Interviewer: How does a binder grip a surface where an exposed phenylalanine sits among charged side chains and bare backbone? That is the problem at this site on a Toll/interleukin-1 receptor domain-containing protein from Chloroflexota.

The target is: MPNLPTESIFISYSRRDKEAMQKIAFFLRDQGFKVWVDNEKLIPGTAAWEQSIEDALKRAFAVIVILSPDSKNSEWVRREITYADQFNKRVFPVLIKGDEDDSLPLRLVTRQYVDLRTDEDAGLTALRAAIDFYIEKNKPWK

The starting nanobody is: QVQLVESGGGLVQVGGSLRLSCVVSGSDFGSGWVGWYRQAPGKRREMVADIDGDGDAAYAGSVKGRFTISRDNAKKTSYLQMNNVKPEDTGVYYCRLDSKDAYWGQGTQVTVSS

Structure prediction before any mutation:
Amino acid sequence: MPNLPTESIFISYSRRDKEAMQKIAFFLRDQGFKVWVDNEKLIPGTAAWEQSIEDALKRAFAVIVILSPDSKNSEWVRREITYADQFNKRVFPVLIKGDEDDSLPLRLVTRQYVDLRTDEDAGLTALRAAIDFYIEKNKPWK
Amino acid sequence: QVQLVESGGGLVQVGGSLRLSCVVSGSDFGSGWVGWYRQAPGKRREMVADIDGDGDAAYAGSVKGRFTISRDNAKKTSYLQMNNVKPEDTGVYYCRLDSKDAYWGQGTQVTVSS
Repeated sequence: MPNLPTESIFISYSRRDKEAMQKIAFFLRDQGFKVWVDNEKLIPGTAAWEQSIEDALKRAFAVIVILSPDSKNSEWVRREITYADQFNKRVFPVLIKGDEDDSLPLRLVTRQYVDLRTDEDAGLTALRAAIDFYIEKNKPWK
Repeated sequence: QVQLVESGGGLVQVGGSLRLSCVVSGSDFGSGWVGWYRQAPGKRREMVADIDGDGDAAYAGSVKGRFTISRDNAKKTSYLQMNNVKPEDTGVYYCRLDSKDAYWGQGTQVTVSS
């Protein structure tokens, strides 16, 4: 196996999609990645929450955005995508339910996404492959 | 210096129970994610259970219903309760702490005998 980054993968998700986040996080952690997810004890939009999100995004080597109708309607997911862009973080969109019209935010409409809606195992395999390709292009010797 | 020390491994009969402990020193354990992994000879290291800083636990399908992960933040310790063990549970069990960095313990051997 290649050496994995020591930095975390940040997972941006609507709290209504917690089950999908947990499955993806478990998969990535089983593969050996460090994963960061938000602290549900912090109220979104507070200074403590914002500081926690900014610190985690700065330390992450990549960001996964879990896409659903709920996440598209989430002000906090939109802010996290904005922060990821500002910190030049690679974003991996992952569509778990809904369709492109109701689940893809404007910032991500032109990006390729990983599709977990119909074949979760194939989608997780594609996610790992996308992450591996990104790591290979940005190996620590850079 | 962060150190993780697993203990509680050993020989256990099929259908029996065993409790593993992972004691952490030199870190802020209370906010860290903890995972328990196992590795049988010739197999990849696989995660069997994890628990986040809030106490939310998840399990591999192969151990769900038989294993229970827990944590005691005051003692900076994670436990893996293994019930109804099977021959396929044999392997070296490792704990991992993800805090500022990722840390691994040395491992403890579990052998399930028929």

Designer: It has to cover the greasy ring while finding partners for the polar groups around it. All structures and outcomes here are computed, not measured. Numbering runs sequentially along each chain, without an antibody scheme.

Interviewer: The binder's Asp56, in CDR2, forms a salt bridge with target Lys18. Is binding enhanced by D56M?

Designer: No, predicted binding is greatly diminished, and no reliable pose emerges. The long methionine may be hard to accommodate here, so the lost salt bridge need not be the cause. The starting design remains the running best.

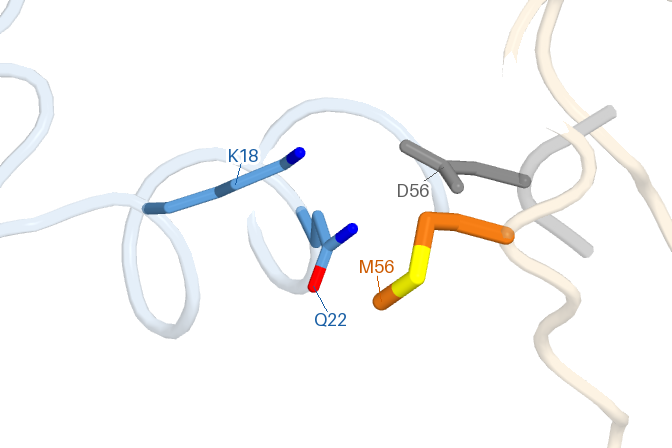
D56M near target Lys18 and Gln22, with the old side chain gray, the new one orange and target residues blue. Here and below, any dashes link polar atoms that lie close in one sampled model; the text counts only contacts that most of the models share.

Interviewer: Binder Asp50 rests against target Phe26, Asp56 pairs with target Lys18, and Asp101 in CDR3 grazes target Lys34. Is D50G/D56A/D101Q an improvement over the running best?

Designer: Yes, a predicted improvement, and all three swaps carry forward. Gly50 and Ala56 make no lasting target contact, while Gln101 still grazes Lys34. The salt bridge is evidently dispensable in this setting. Removing a carboxylate from beside an aromatic ring may help, but no swap can be credited alone.

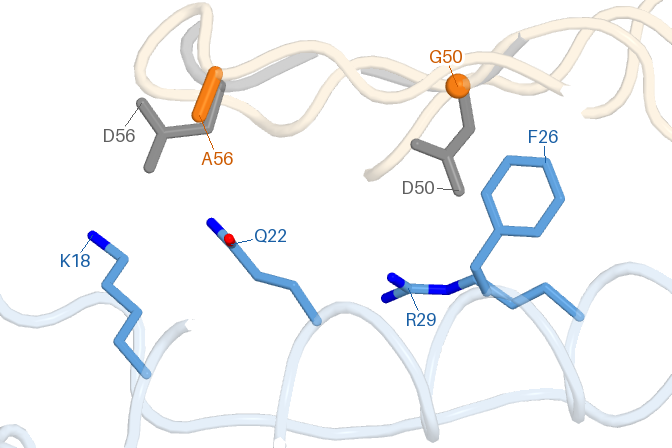
D50G and D56A with target Lys18, Gln22, Phe26 and Arg29.

Interviewer: Binder Trp33, in CDR1, lies against target Arg29. In CDR2, Gly50 has no steady partner and Asp54 forms a salt bridge with target Lys41. Summarise the consequence of W33L/G50D/D54Y.

Designer: Sharply reduced binding is predicted, with no dependable pose. The mutant removes an indole, gives up a charge pair and restores a carboxylate, any of which might contribute.

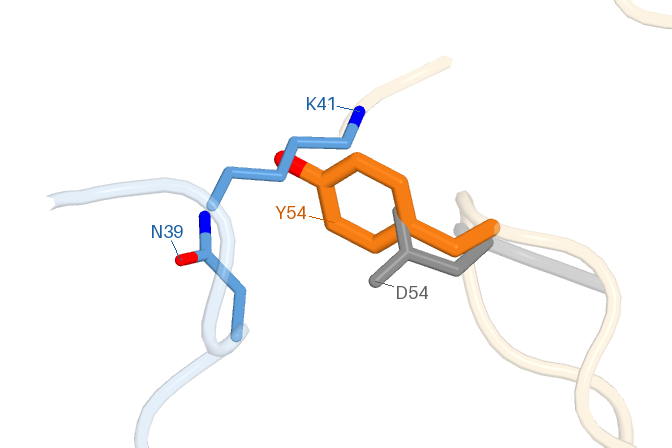
D54Y laid onto the earlier pose, with target Asn39 and Lys41.

Interviewer: Ala58 in the binder's CDR2 touches target Phe26. Does A58V make it bind better?

Designer: No, predicted binding stays about the same. Valine touches the same ring, so a little extra bulk seems to fit without adding much. The running best keeps alanine.

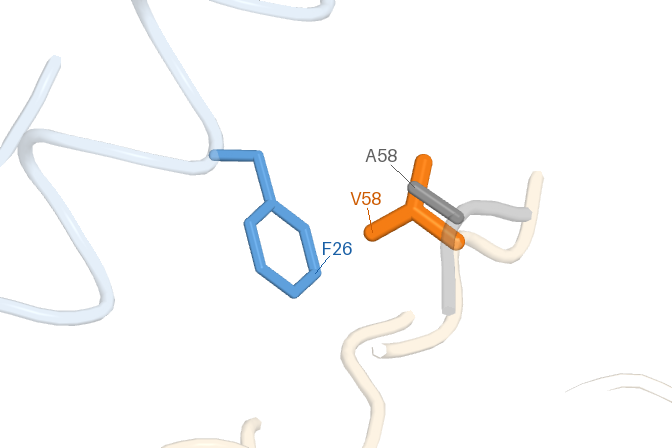
A58V beside target Phe26.

Interviewer: Evaluate W33L alone, replacing the binder's tryptophan against target Arg29.

Designer: It probably underperforms the running best by a wide margin, and the prediction cannot place the binder confidently. A flat indole can stack against arginine's positively charged guanidinium group. Leucine is hydrophobic but has no such face, which may explain the loss.

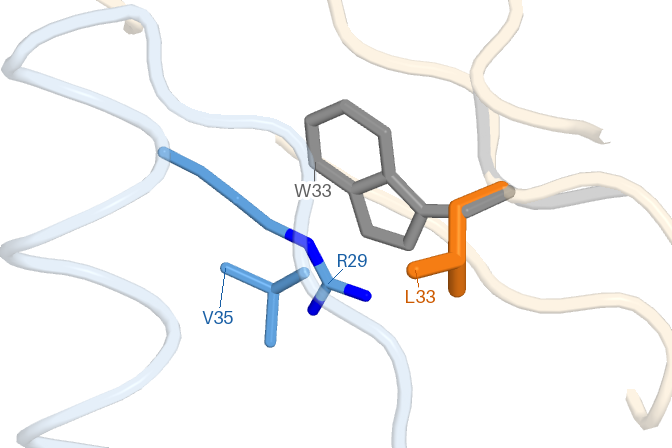
W33L laid onto the earlier pose, with target Arg29 and Val35.

Interviewer: W33F puts a different aromatic at that position by target Arg29. Is binding enhanced?

Designer: No, it is predicted to be diminished, though less severely than with leucine. Binder Phe33 still lies against Arg29. I infer that a ring preserves the contact, while tryptophan's broader, more electron-rich surface serves it better.

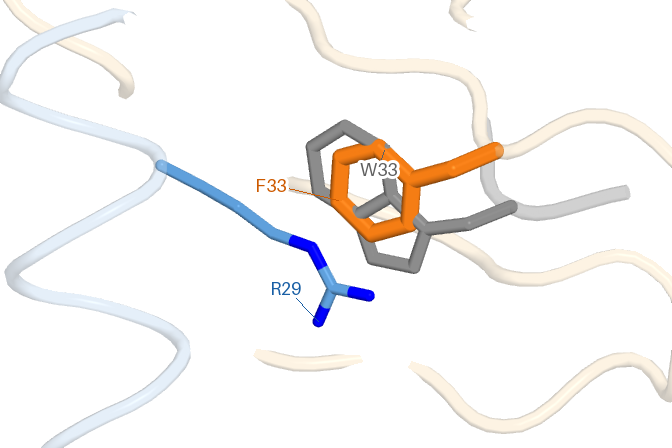
W33F beside target Arg29.

Interviewer: Asp98 in the binder's CDR3 sits against target Lys34. Is D98T an improvement?

Designer: No, it's a large step backward in the prediction, leaving no trustworthy pose. A negative charge probably suits the neighbouring lysine, although the modelled contact is not a salt bridge. Threonine's branching could also disturb the loop.

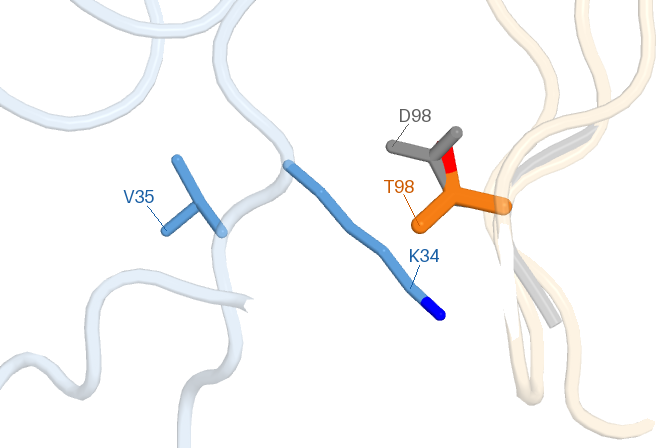
D98T laid onto the earlier pose, with target Lys34 and Val35.

Interviewer: Binder Asp54 pairs with target Lys41, while binder Ala58 touches target Phe26 and Tyr59 only brushes it. What is the consequence of D54Q/A58F/Y59W?

Designer: Greatly reduced binding, as modelled. Gln54 contacts target Asn39 and Lys41 without a salt bridge, Phe58 meets target Gln22 instead of Phe26, and Trp59 still just brushes Phe26. Lost charge pairing and crowding are both plausible, but this mutant cannot separate them.

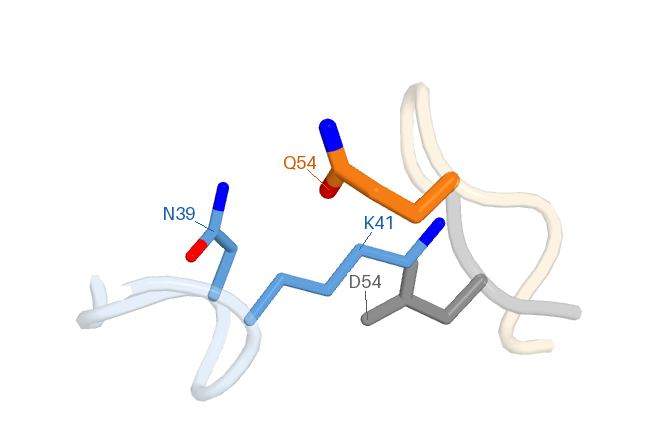
D54Q with target Asn39 and Lys41.

Interviewer: Arg96 in the binder's CDR3 hydrogen-bonds to the backbone of target Gly32. Does R96H bind better?

Designer: No, it is expected to bind far worse, and its placement becomes uncertain. Arginine carries hydrogen-bond donors at the end of a long side chain. Histidine probably cannot reach that target loop in the same way.

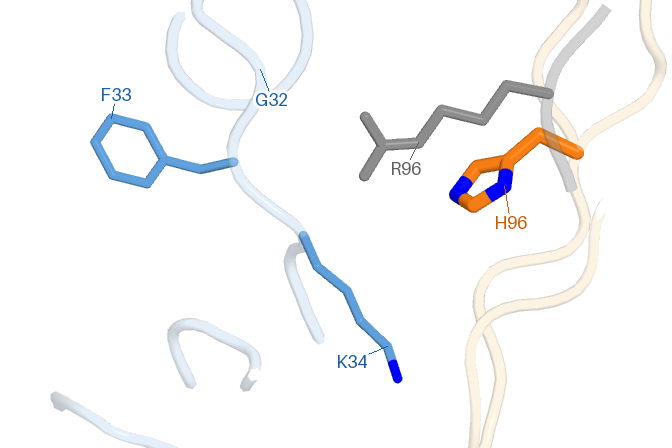
R96H with target Gly32, Phe33 and Lys34.

Interviewer: Binder Trp33 covers target Arg29, Ala56 has no steady contact, and Gln101 skims target Lys34. How does W33L/A56D/Q101D compare with the running best?

Designer: It probably underperforms badly, with no convincing predicted pose. W33L alone is already very damaging, and bringing back these two original aspartates does not rescue it.

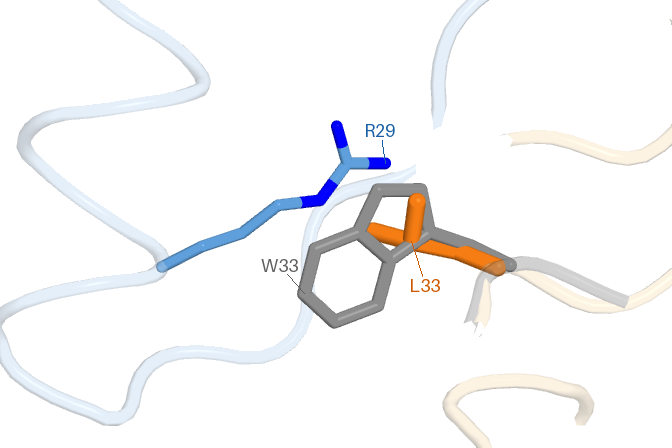
W33L laid onto the earlier pose, beside target Arg29.

Interviewer: Return to binder Ala58, against target Phe26. Is binding enhanced by A58L?

Designer: No, computed binding is greatly diminished. Leu58 touches both Gln22 and Phe26 on the target, so the contacts alone don't explain it. Since valine is tolerated, I suspect leucine's longer reach pushes the surfaces out of alignment.

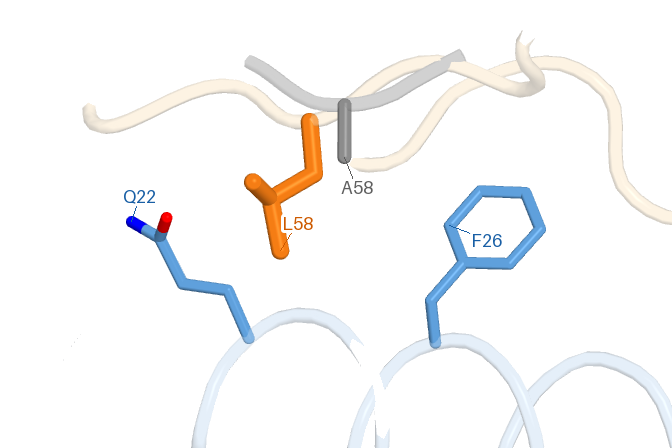
A58L with target Gln22 and Phe26.

Interviewer: W33Q replaces the binder's indole on target Arg29 with a polar amide. Is that an improvement?

Designer: No, it's a major predicted step backward, without a settled pose. Glutamine could in principle accept a hydrogen bond from arginine, but like leucine it lacks the aromatic face this position appears to need.

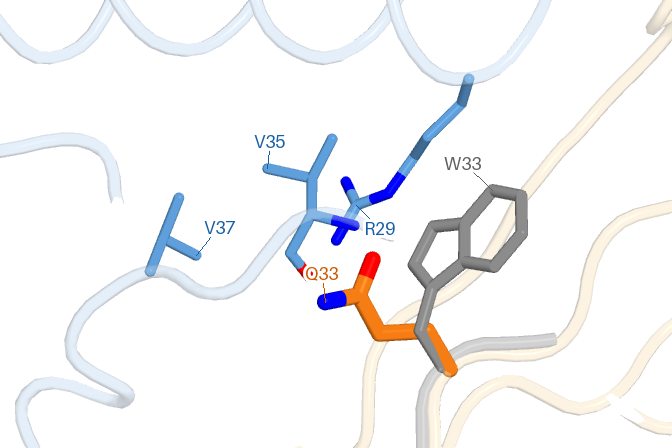
W33Q laid onto the earlier pose, with target Arg29, Val35 and Val37.

Interviewer: In CDR3, Arg96 bonds to the backbone of target Gly32, Asp98 meets target Lys34, and Ala102 has no regular partner. Summarise the effect of R96N/D98P/A102R.

Designer: Much reduced binding is predicted, and no pose is reliable. Two positions already sensitive to single swaps change together, and proline may also constrain the loop. The share of each swap is unknown.

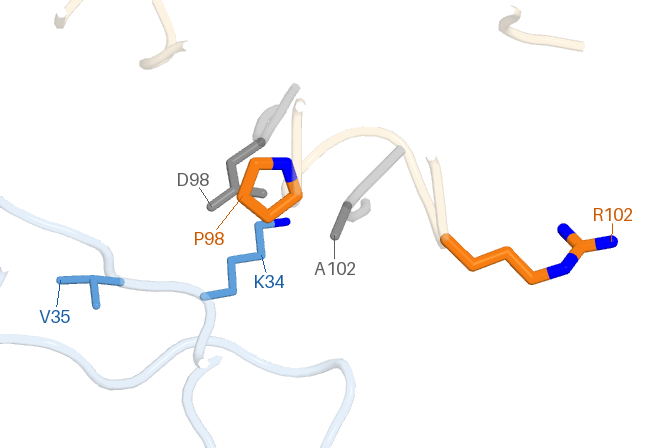
D98P and A102R laid onto the earlier pose, with target Lys34 and Val35.

Interviewer: Binder Lys100, also in CDR3, makes a backbone hydrogen bond to target Lys34. Does K100D make it bind better?

Designer: Yes, predicted binding goes up, and this becomes the running best. Asp100 loses that hydrogen bond and only grazes Lys34, so direct contacts don't explain the gain. Replacing a positive charge with a negative one near the target's lysine may improve the electrostatics.

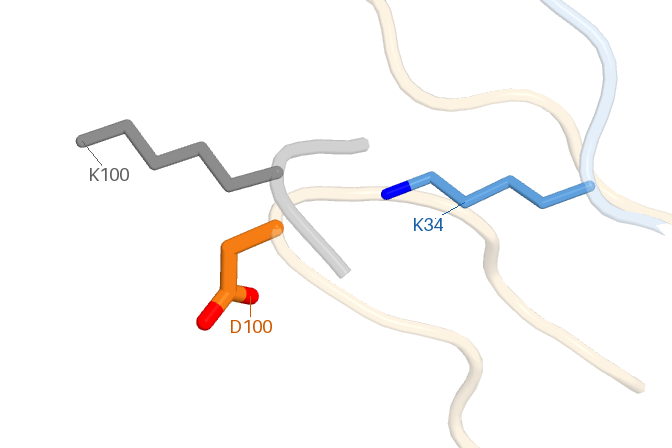
K100D beside target Lys34.

Interviewer: Binder Trp33 lies on target Arg29, Ser99 makes a backbone hydrogen bond to target Lys34, and Asp100 skims that lysine. Evaluate W33P/S99T/D100N.

Designer: It probably falls far below the running best, and the modelled pose changes. Pro33 meets target Leu106 and Arg107, Thr99 makes a backbone hydrogen bond to that arginine, and Asn100 brushes target Arg78, Thr82 and Gln86. Losing the indole may help dislodge the binder, though the other swaps could contribute.

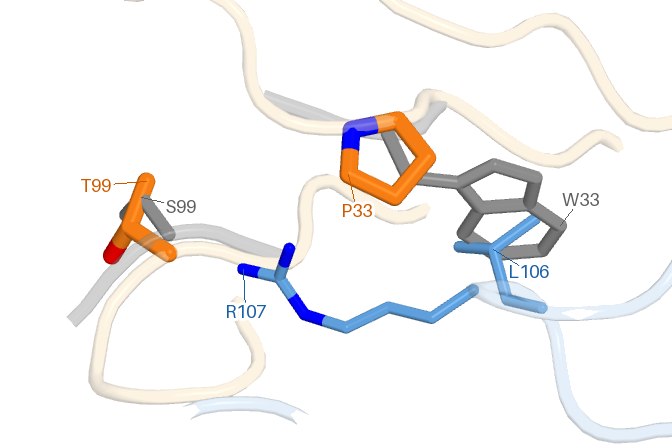
W33P and S99T with target Leu106 and Arg107, the old binder laid onto the new pose.

Interviewer: Which design is best overall?

Designer: The one carrying D50G/D56A/K100D/D101Q. It is predicted to bind better than the start, with a confidently modelled interface.

Its sequence is: QVQLVESGGGLVQVGGSLRLSCVVSGSDFGSGWVGWYRQAPGKRREMVAGIDGDGAAAYAGSVKGRFTISRDNAKKTSYLQMNNVKPEDTGVYYCRLDSDQAYWGQGTQVTVSS

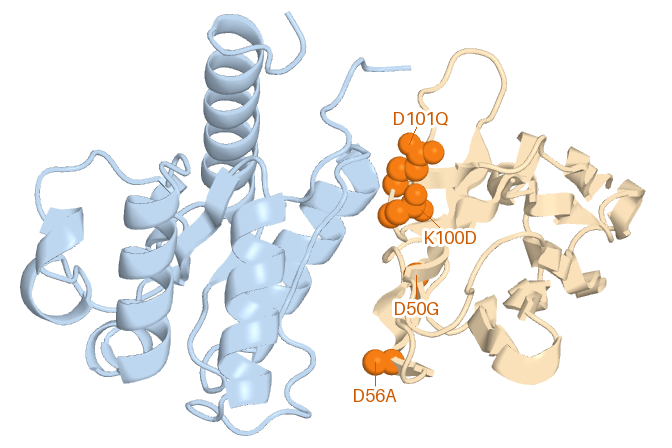
The final complex, with the target pale blue, the binder pale orange and side chains that differ from the start as orange spheres.

Interviewer: What does this target want from a binder?

Designer: The predictions favor a broad aromatic at binder position 33, preferably tryptophan, against target Arg29. Along the target's loop, they favor binder Arg96 reaching the Gly32 backbone, Asp98 beside Lys34, and a backbone hydrogen bond from Ser99 to that lysine. Binder Asp54 keeps its salt bridge with target Lys41, although neither it nor Ser99 is changed alone.

The framework supplies contacts that no swap tests. Binder Tyr37 bonds to the backbone of target Arg29, Arg44 pairs with target Asp30, Met47 covers target Phe26, Arg29 and Asp30, and Ala60 touches that same phenylalanine.

Elsewhere on the binder, the predictions favor alanine or valine at 58, aspartate over lysine at 100, and Gly50, Ala56 and Gln101 as a set. They argue against methionine at 56, anything bulkier than valine at 58, a nonaromatic residue at 33, and giving up Arg96 or Asp98.